# Mutational analysis of a minibinder against a PIN domain protein

A tryptophan on one of the target's helices marks the binding site, flanked by leucine, isoleucine and phenylalanine side chains. The target is a PIN domain-containing protein from Pseudomonadota, and the binder is a helical minibinder of 82 residues. Every structure and outcome described here is computed rather than measured.

Target sequence: MIRVVYWDSDAFLALINEDKSASEMQGCNDVWAACEKGLVHIVTSTLTTAEVIHKKGTPKLDLSKRYLVSNFFRQDFISQKTLTREVAELARDVVWDSNIQPKDAVHVATCAYYRIRELHSFDSNLVKKGKINVSGFELIVQNPHGSAQSEFIVEDTKKFDG

Starting binder: SNAFIENMTKEEVEQVAAAFADAAEKRGFSEKAKKLLEEGKEAELQRFMEKHFALIAYFVRGMKPSNQRYFYRELLKALRAQ

Predicted structure:
């Protein structure tokens, strides 16, 4: 049994840059440590891979971060889902039905498409929503945190491979 | 089990050491890390990293012992250069 969470680029950037408050960094570190223990699996989008180097409004990552960035997506406890046409069309519906920016809608749509109930983000506008419903599927948006909830545990993560 | 961490080049180890030195400076931990290394307390530093710098600690733990020794040497150099 394993907890599955979705991380957007801001969650990964927090680990790389170490630039959040002490409690926020502890949340990220708790999730990462749980992944190492085989208790948590992280899912993200291939959009995240493209964003993490130089997200709009942030400085480009310096060279000292290159190895960390290049290799943390290659860990067995992290799955990247390709941004397919089906997910992109769902994201478009999320934009129409909700007051959510298109880029964030990709993350939300990925959660809904793969039935992931926990979206971890530091985007205050997204976190403020708290809960998002996509065609009857409800997901919860929070900062990264280590507290497991039984309703978020799954038996197998193989469906996220690919 | 993590072959790309086990097979890191010296240049890649230097990058991780520089990343930690930068993060430690930004979070105010440089003097603590430097003191632990100067006192030969690498195990204590590793436990501190596991608590506060989980990503970097994960990579260091996966390194071969020769690369771990190289990491600590390069880290001390980077911390002293601040």
């Amino acid at each position: 049994m394993i907890r599955v969470v979705y991380w957007d680029s801001d969650a990964f950037l927090a680990l790389i840059n170490e630039d959040k408050s002490a409690s926020e960094m502890q949340g990220c570190n708790d999730v990462w440590a749980a992944c190492e223990k085989g208790l948590v699996h992280i899912v993200t989008s291939t959009l995240t891979t493209a964003e993490v180097i130089h997200k709009k409004g942030t400085p480009k990552l310096d060279l000292s971060k290159r190895y960390l960035v290049s290799n943390f997506f290659r860990q067995d406890f992290i799955s990247q889902k390709t941004l397919t046409r089906e997910v992109a069309e769902l994201a478009r519906d999320v934009v129409w039905d909700s007051n959510i920016q298109p880029k964030d809608a990709v993350h939300v749509a990925t959660c809904a498409y793969y039935r992931i109930r926990e979206l971890h983000s530091f985007d205050s506008n997204l976190v403020k929503k708290g809960k998002i419903n996509v065609s009857g599927f409800e997901l919860i948006v929070q900062n990264p945190h280590g507290s497991a909830q039984s309703e978020f545990i799954v038996e197998d993560t193989k469906k996220f491979d690919g | 089990s993590n072959a790309f961490i086990e097979n890191m080049t010296k240049e890649e180890v230097e990058q991780v050491a520089a990343a930690f030195a930068d993060a430690a400076e930004k979070r105010g931990f440089s003097e603590k890390a430097k003191k632990l290394l100067e006192e030969g307390k690498e195990a204590e530093l590793q436990r501190f990293m596991e608590k506060h710098f989980a990503l970097i600690a994960y990579f260091v733990r996966g390194m071969k012992p020769s690369n771990q020794r190289y990491f600590y040497r390069e880290l001390l150099k980077a911390l002293r250069a601040q």

At the start, the binder's fifth helix lies against target Trp32 and its hydrophobic neighbours, while the first two helices gather around target Tyr67. Each trial mutates the parent, meaning the best binder so far, and is compared with it.

## 1. Position 22

Mutating aspartate 22 to glutamate leaves the score essentially unchanged. Both acids, on the second helix, form a salt bridge with target Lys65, so the extra methylene seems to be tolerated without benefit. The parent stays.

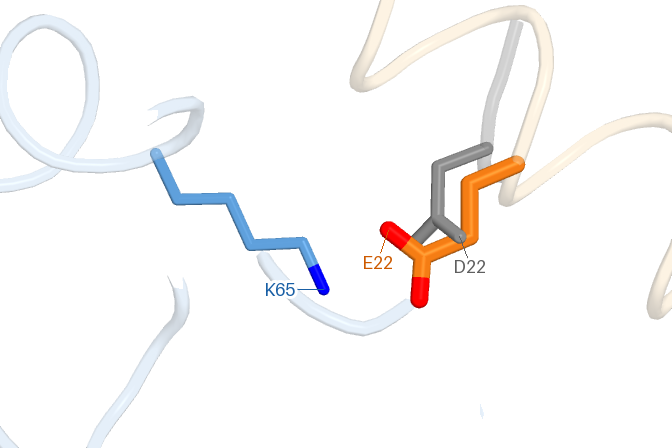
Aspartate 22 to glutamate beside Lys65, with the old side chain gray, the new one orange and target residues blue. Here and below, any dashes link polar atoms that lie close in one sampled model; the text counts only contacts that most of the models share.

## 2. Positions 2, 4, 5 and 51

With asparagine 2 to glycine, phenylalanine 4 to asparagine, isoleucine 5 to methionine and lysine 51 to tyrosine, the modelled interface deteriorates. Near the binder's N-terminus, Gly2 loses the hydrogen bond to target Gln75, and Asn4 gives up phenylalanine's packing against target Asn71 and Arg74 and its backbone bond to Tyr67. Met5 reaches target Tyr67 and Asn71, and Tyr51 reaches Gln26, but the binder shifts and its second helix loses its Lys65 salt bridge. The variant is discarded.

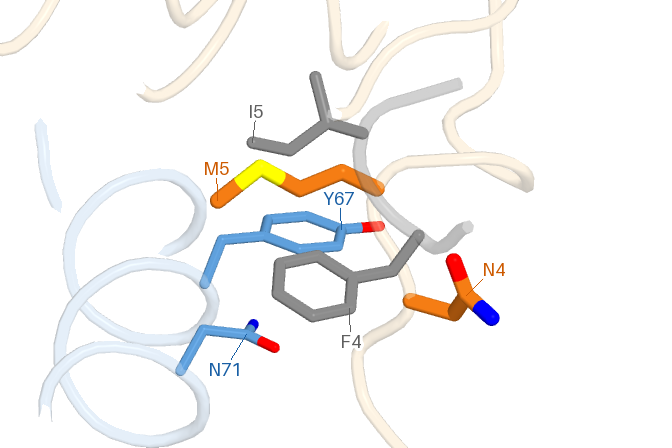
Phenylalanine 4 to asparagine and isoleucine 5 to methionine near target Tyr67 and Asn71, with the old binder laid onto the new pose.

## 3. Position 20

Changing phenylalanine 20 to threonine gives a design that is superior by the score. Neither residue makes lasting contact with the target, but binder Val16, a helical turn away, now touches target Leu68. The smaller side chain may let the second helix settle differently. This variant becomes the parent.

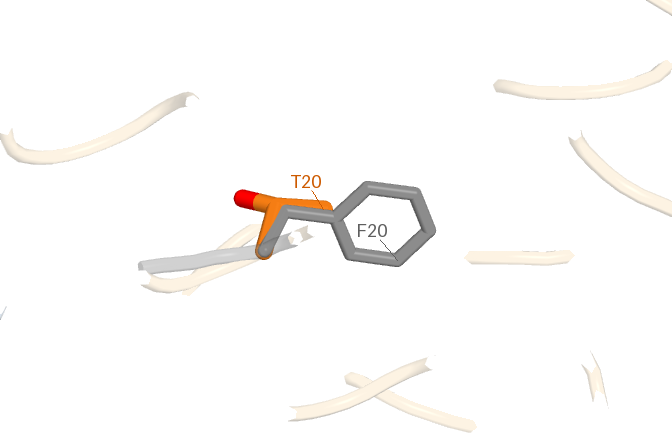
Phenylalanine 20 to threonine, with no target residue near enough to be drawn.

## 4. Position 55

For leucine 55 to phenylalanine, predicted binding is much weaker. Leucine sits on the fifth helix among target Leu15, Trp32 and Leu68. The ring adds target Ile16 and Phe72, but binder Phe59 loses its own contact with Phe72, suggesting that the pocket is crowded. Leucine is retained.

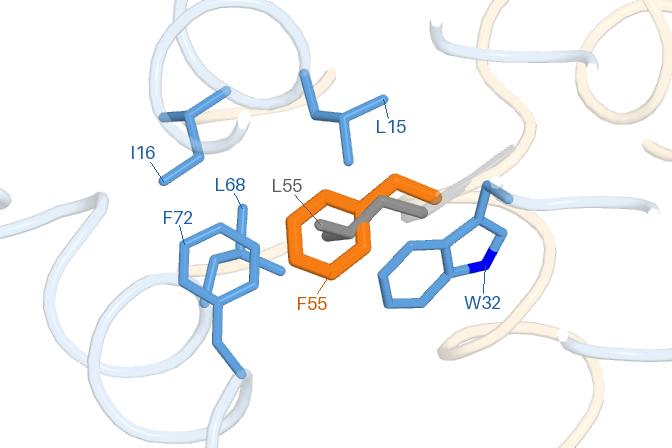
Leucine 55 to phenylalanine among target Leu15, Ile16, Trp32, Leu68 and Phe72.

## 5. Positions 4, 55, 58 and 77

The modelled interface improves with phenylalanine 4 to histidine, leucine 55 to methionine, tyrosine 58 to phenylalanine and lysine 77 to glutamate. His4 preserves the old ring's contacts, and flexible Met55 extends to target Ile16. Phe58 loses the hydrogen bond to target Gln75 but still lies against Trp32, Glu36, Gln75 and Phe77. Binder Glu77 is away from the interface. No mutation can be credited alone, and all four enter the parent.

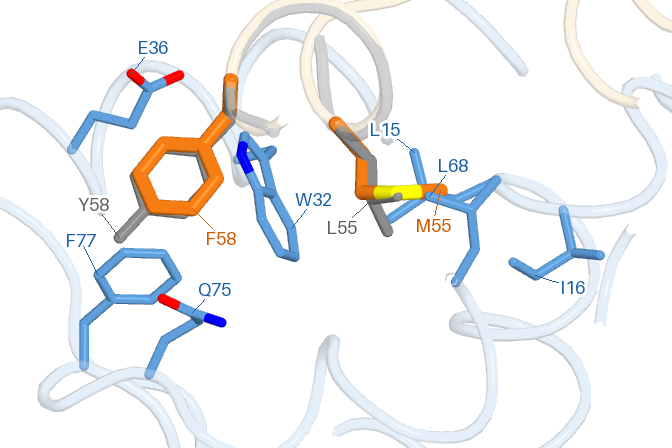
Leucine 55 to methionine and tyrosine 58 to phenylalanine around target Ile16, Trp32, Gln75 and Phe77.

## 6. Positions 4, 22 and 55

Combining histidine 4 to tyrosine, aspartate 22 to glutamate and methionine 55 to phenylalanine is far inferior by the score. Tyr4 trades the backbone bond to target Tyr67 for a hydrogen bond to Gln75, while Glu22 keeps the salt bridge. As Phe55 reaches target Phe72, binder Phe59 loses that partner and Phe58 loses target Phe77, again suggesting crowding. The parent stands.

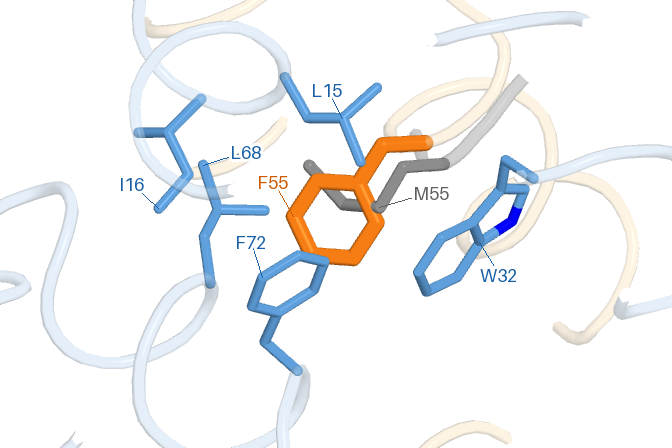
Methionine 55 to phenylalanine beside target Leu15, Ile16, Trp32, Leu68 and Phe72.

## 7. Position 55

On its own, methionine 55 to phenylalanine makes predicted binding much weaker. The ring exchanges target Ile16 for Phe72. Farther away, binder His4 loses its links to target Tyr67 and Asn71, and binder Val16 leaves Leu68. A rigid ring probably cannot fit this hollow without disturbing other helices. Methionine stays.

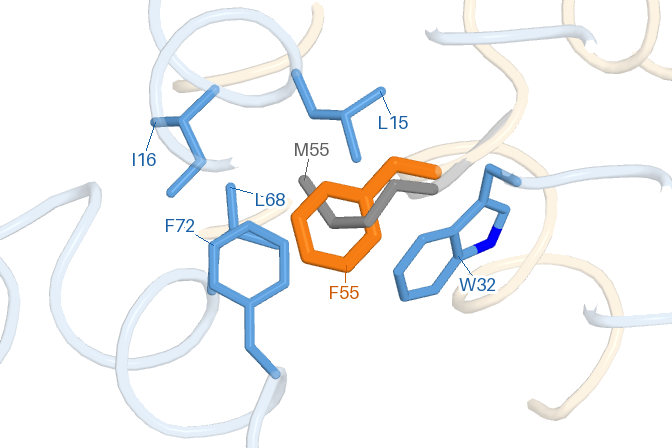
Methionine 55 to phenylalanine, drawn with target Leu15, Ile16, Trp32, Leu68 and Phe72.

## 8. Positions 4, 8 and 55

Under histidine 4 to tyrosine, methionine 8 to alanine and methionine 55 to phenylalanine, the modelled interface deteriorates. Tyr4 moves to target Ser70 and Arg74, and Ala8, in a loop, still touches Tyr67. Phe55 again swaps target Ile16 for Phe72 and adds a backbone bond to Asn29. The second helix loses its bond to target Tyr67 and its Lys65 salt bridge, perhaps because the ring displaces it. Nothing is carried forward.

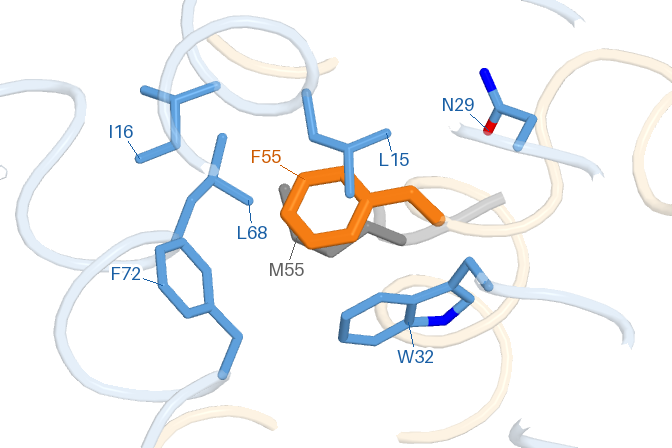
Methionine 55 to phenylalanine near target Asn29, Trp32, Leu68 and Phe72.

## 9. Position 15

The mutation glutamine 15 to arginine is markedly inferior by the score. From the second helix, glutamine rests on target Ser64 and hydrogen-bonds to the Tyr67 backbone. Arginine lies along target Leu63 and Ser64 without that bond, and binder His4 and Val16 also lose contacts. The neutral amide appears to hold this end of the interface in register, and it is kept.

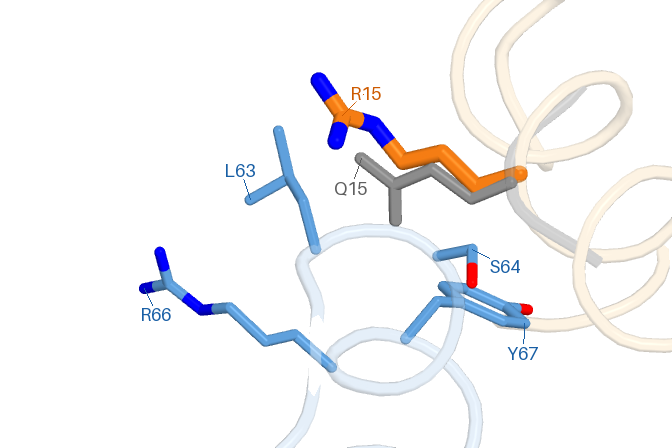
Glutamine 15 to arginine beside target Leu63, Ser64, Arg66 and Tyr67.

## 10. Position 46

Predicted binding is about the same after glutamine 46 to leucine. Neither side chain engages the target from this spot on the fourth helix, so the added hydrophobicity has no partner there. The parent is unchanged.

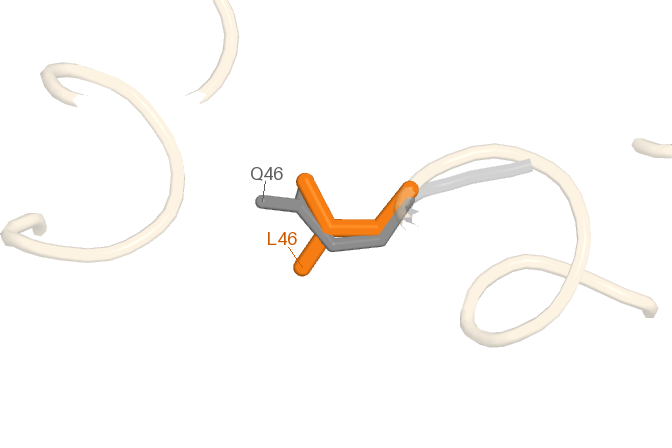
Glutamine 46 to leucine, too far from the target for any of its residues to be drawn.

## 11. Positions 12, 26, 56 and 58

With glutamate 12 to lysine, lysine 26 to isoleucine, isoleucine 56 to glutamate and phenylalanine 58 to leucine, the modelled interface deteriorates severely. The binder cannot be placed reliably, so its new contacts are unknown. In the parent, Glu12 rests on target Tyr67, Lys26 bonds to the Asn17 backbone, Ile56 grazes Leu68 and Phe58 covers Trp32 and Phe77. A charge near the hydrophobic patch and a smaller residue at 58 are plausible causes, though neither is isolated. The set is dropped.

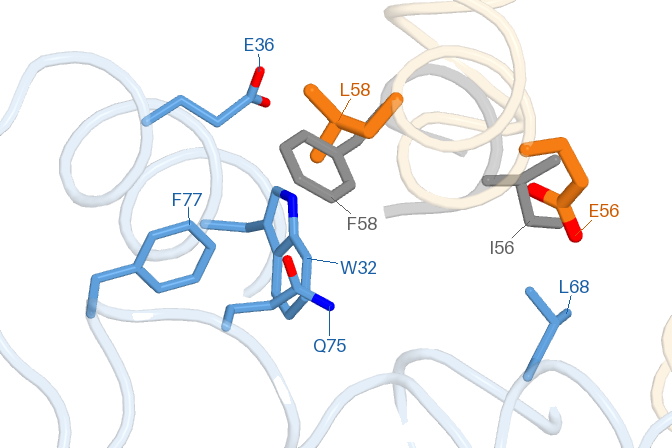
Phenylalanine 58 to leucine and isoleucine 56 to glutamate near target Trp32, Leu68 and Phe77, with the variant laid onto the parent's pose.

## 12. Positions 4, 32 and 55

Histidine 4 to tyrosine, lysine 32 to isoleucine and methionine 55 to phenylalanine together weaken predicted binding. Binder position 32 stays clear of the target. Tyr4 touches only target Tyr67, and Phe55 gains Phe72 and a backbone bond to Asn29 but leaves Ile16 and Leu68. The binder shifts, gaining bonds to target Gln26 while its Met8, Gln15 and Val16 release Tyr67, consistent with a poorly fitting ring. The parent remains.

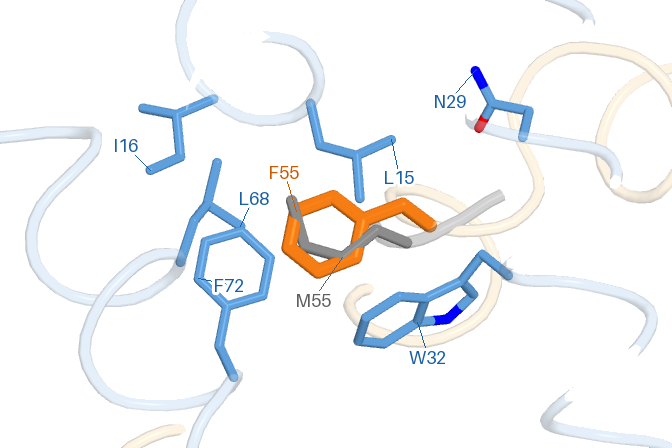
Methionine 55 to phenylalanine, shown with target Leu15, Ile16, Asn29, Trp32, Leu68 and Phe72.

## 13. Positions 8, 26 and 80

The variant with methionine 8 to isoleucine, lysine 26 to asparagine and arginine 80 to glutamate is superior by the score. Ile8 stays against target Tyr67, and Glu80 is off the interface. Asn26 keeps the hydrogen bond to the target's Asn17 backbone while removing a positive charge beside Lys65, against which binder Asp22 now also packs. Relief of repulsion is a reasonable explanation, although it is not tested alone. All three mutations join the parent.

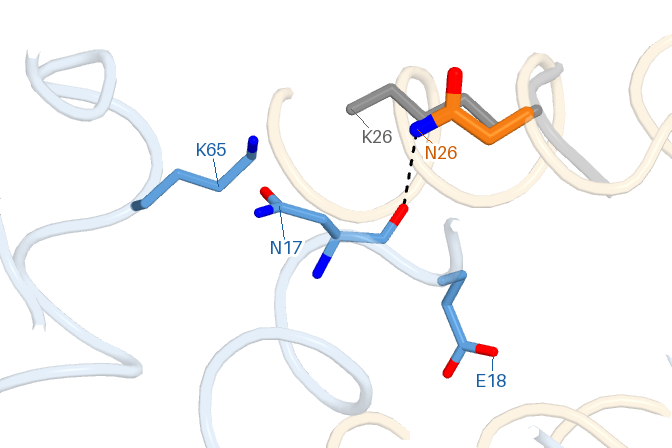
Lysine 26 to asparagine near target Asn17, Glu18 and Lys65.

## 14. Positions 15, 54, 56 and 61

Predicted binding is far weaker with glutamine 15 to isoleucine, alanine 54 to valine, isoleucine 56 to proline and arginine 61 to methionine. No trustworthy binding pose emerges. The new side chains cannot make Gln15's hydrogen bond to target Tyr67 or Arg61's salt bridge with target Glu36. Valine adds bulk where alanine meets target Asn29 and Trp32, and proline may distort the fifth helix. Any of these could contribute, and none is adopted.

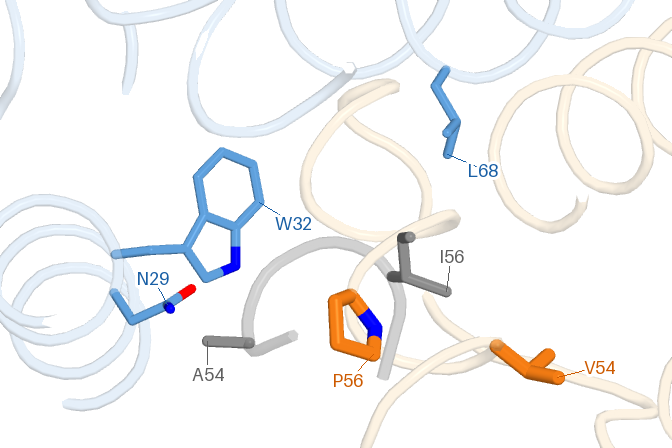
Alanine 54 to valine and isoleucine 56 to proline near target Asn29, Trp32 and Leu68, with the variant laid onto the parent's pose.

## 15. Position 53

Phenylalanine 53 to methionine makes no appreciable difference to the score. Both loop residues lie against target Glu18, suggesting that this contact does not need a ring. Binder Ala19 gains target Ser64 without evident benefit, and the parent is kept.

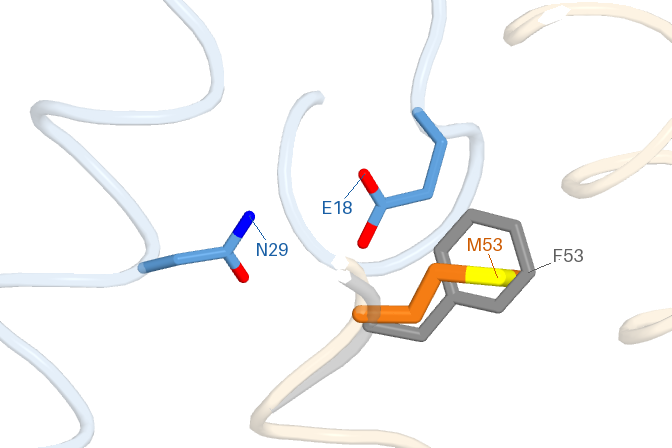
Phenylalanine 53 to methionine near target Glu18 and Asn29.

## 16. Positions 8, 26, 55 and 56

After isoleucine 8 to alanine, asparagine 26 to lysine, methionine 55 to leucine and isoleucine 56 to arginine, the modelled interface deteriorates sharply. Ala8 only brushes target Tyr67, Lys26 restores the like charge beside Lys65, and Leu55 misses Leu68 and Phe72, which methionine reaches in this parent. Arg56 bonds to the target backbone at Leu15 and Ile16 and pairs with Glu18, but the second helix loses packing against Glu18 and Lys65. The new polar contacts apparently cannot offset these losses, and the parent stands.

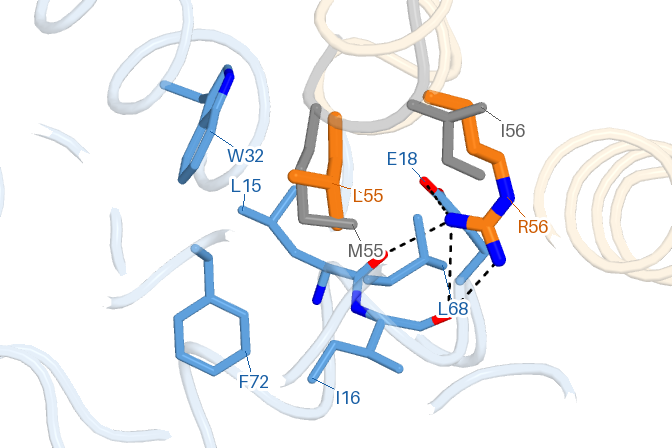
Methionine 55 to leucine and isoleucine 56 to arginine near target Leu15, Ile16, Glu18, Trp32, Leu68 and Phe72.

## What the target asks of a binder

The best design comes from trial 13 and carries the mutations of trials 3, 5 and 13. It is far superior to the start by the score, and its interface is predicted with confidence.

Final binder: SNAHIENITKEEVEQVAAATADAAENRGFSEKAKKLLEEGKEAELQRFMEKHFAMIAFFVRGMKPSNQRYFYRELLEALEAQ

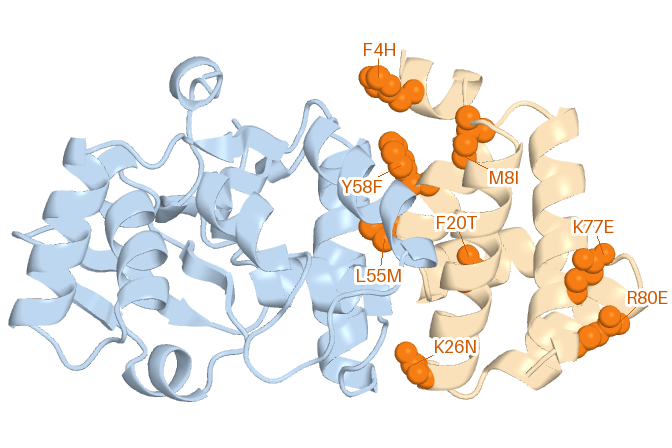
The final complex, with the target pale blue, the binder pale orange and the side chains that differ from the start as orange spheres.

The predictions favor a closely fitted hydrophobic core on the binder's fifth helix. Position 55 suits a non-aromatic side chain, here methionine, among target Leu15, Ile16, Trp32, Leu68 and Phe72. Around it, small Ala54 and aromatic Phe58 meet target Trp32, while Phe59 bridges to target Tyr67. That tyrosine forms a second anchor, held by hydrogen bonds from binder Gln15 and the His4 backbone and by nonpolar Ile8 and Val16.

At the rim, the favored designs place an acid at 22 and neutral asparagine at 26 near target Lys65, with arginines at 27 and 61 facing target Glu18 and Glu36. Threonine is preferred to phenylalanine at 20, while 46 and 53 tolerate the changes tried. The clearest things to avoid are phenylalanine at 55 and arginine at 15, each of which greatly weakens predicted binding alone. Charge or proline at 56 and lysine at 26 also look unfavorable, though that evidence comes only from combined mutations.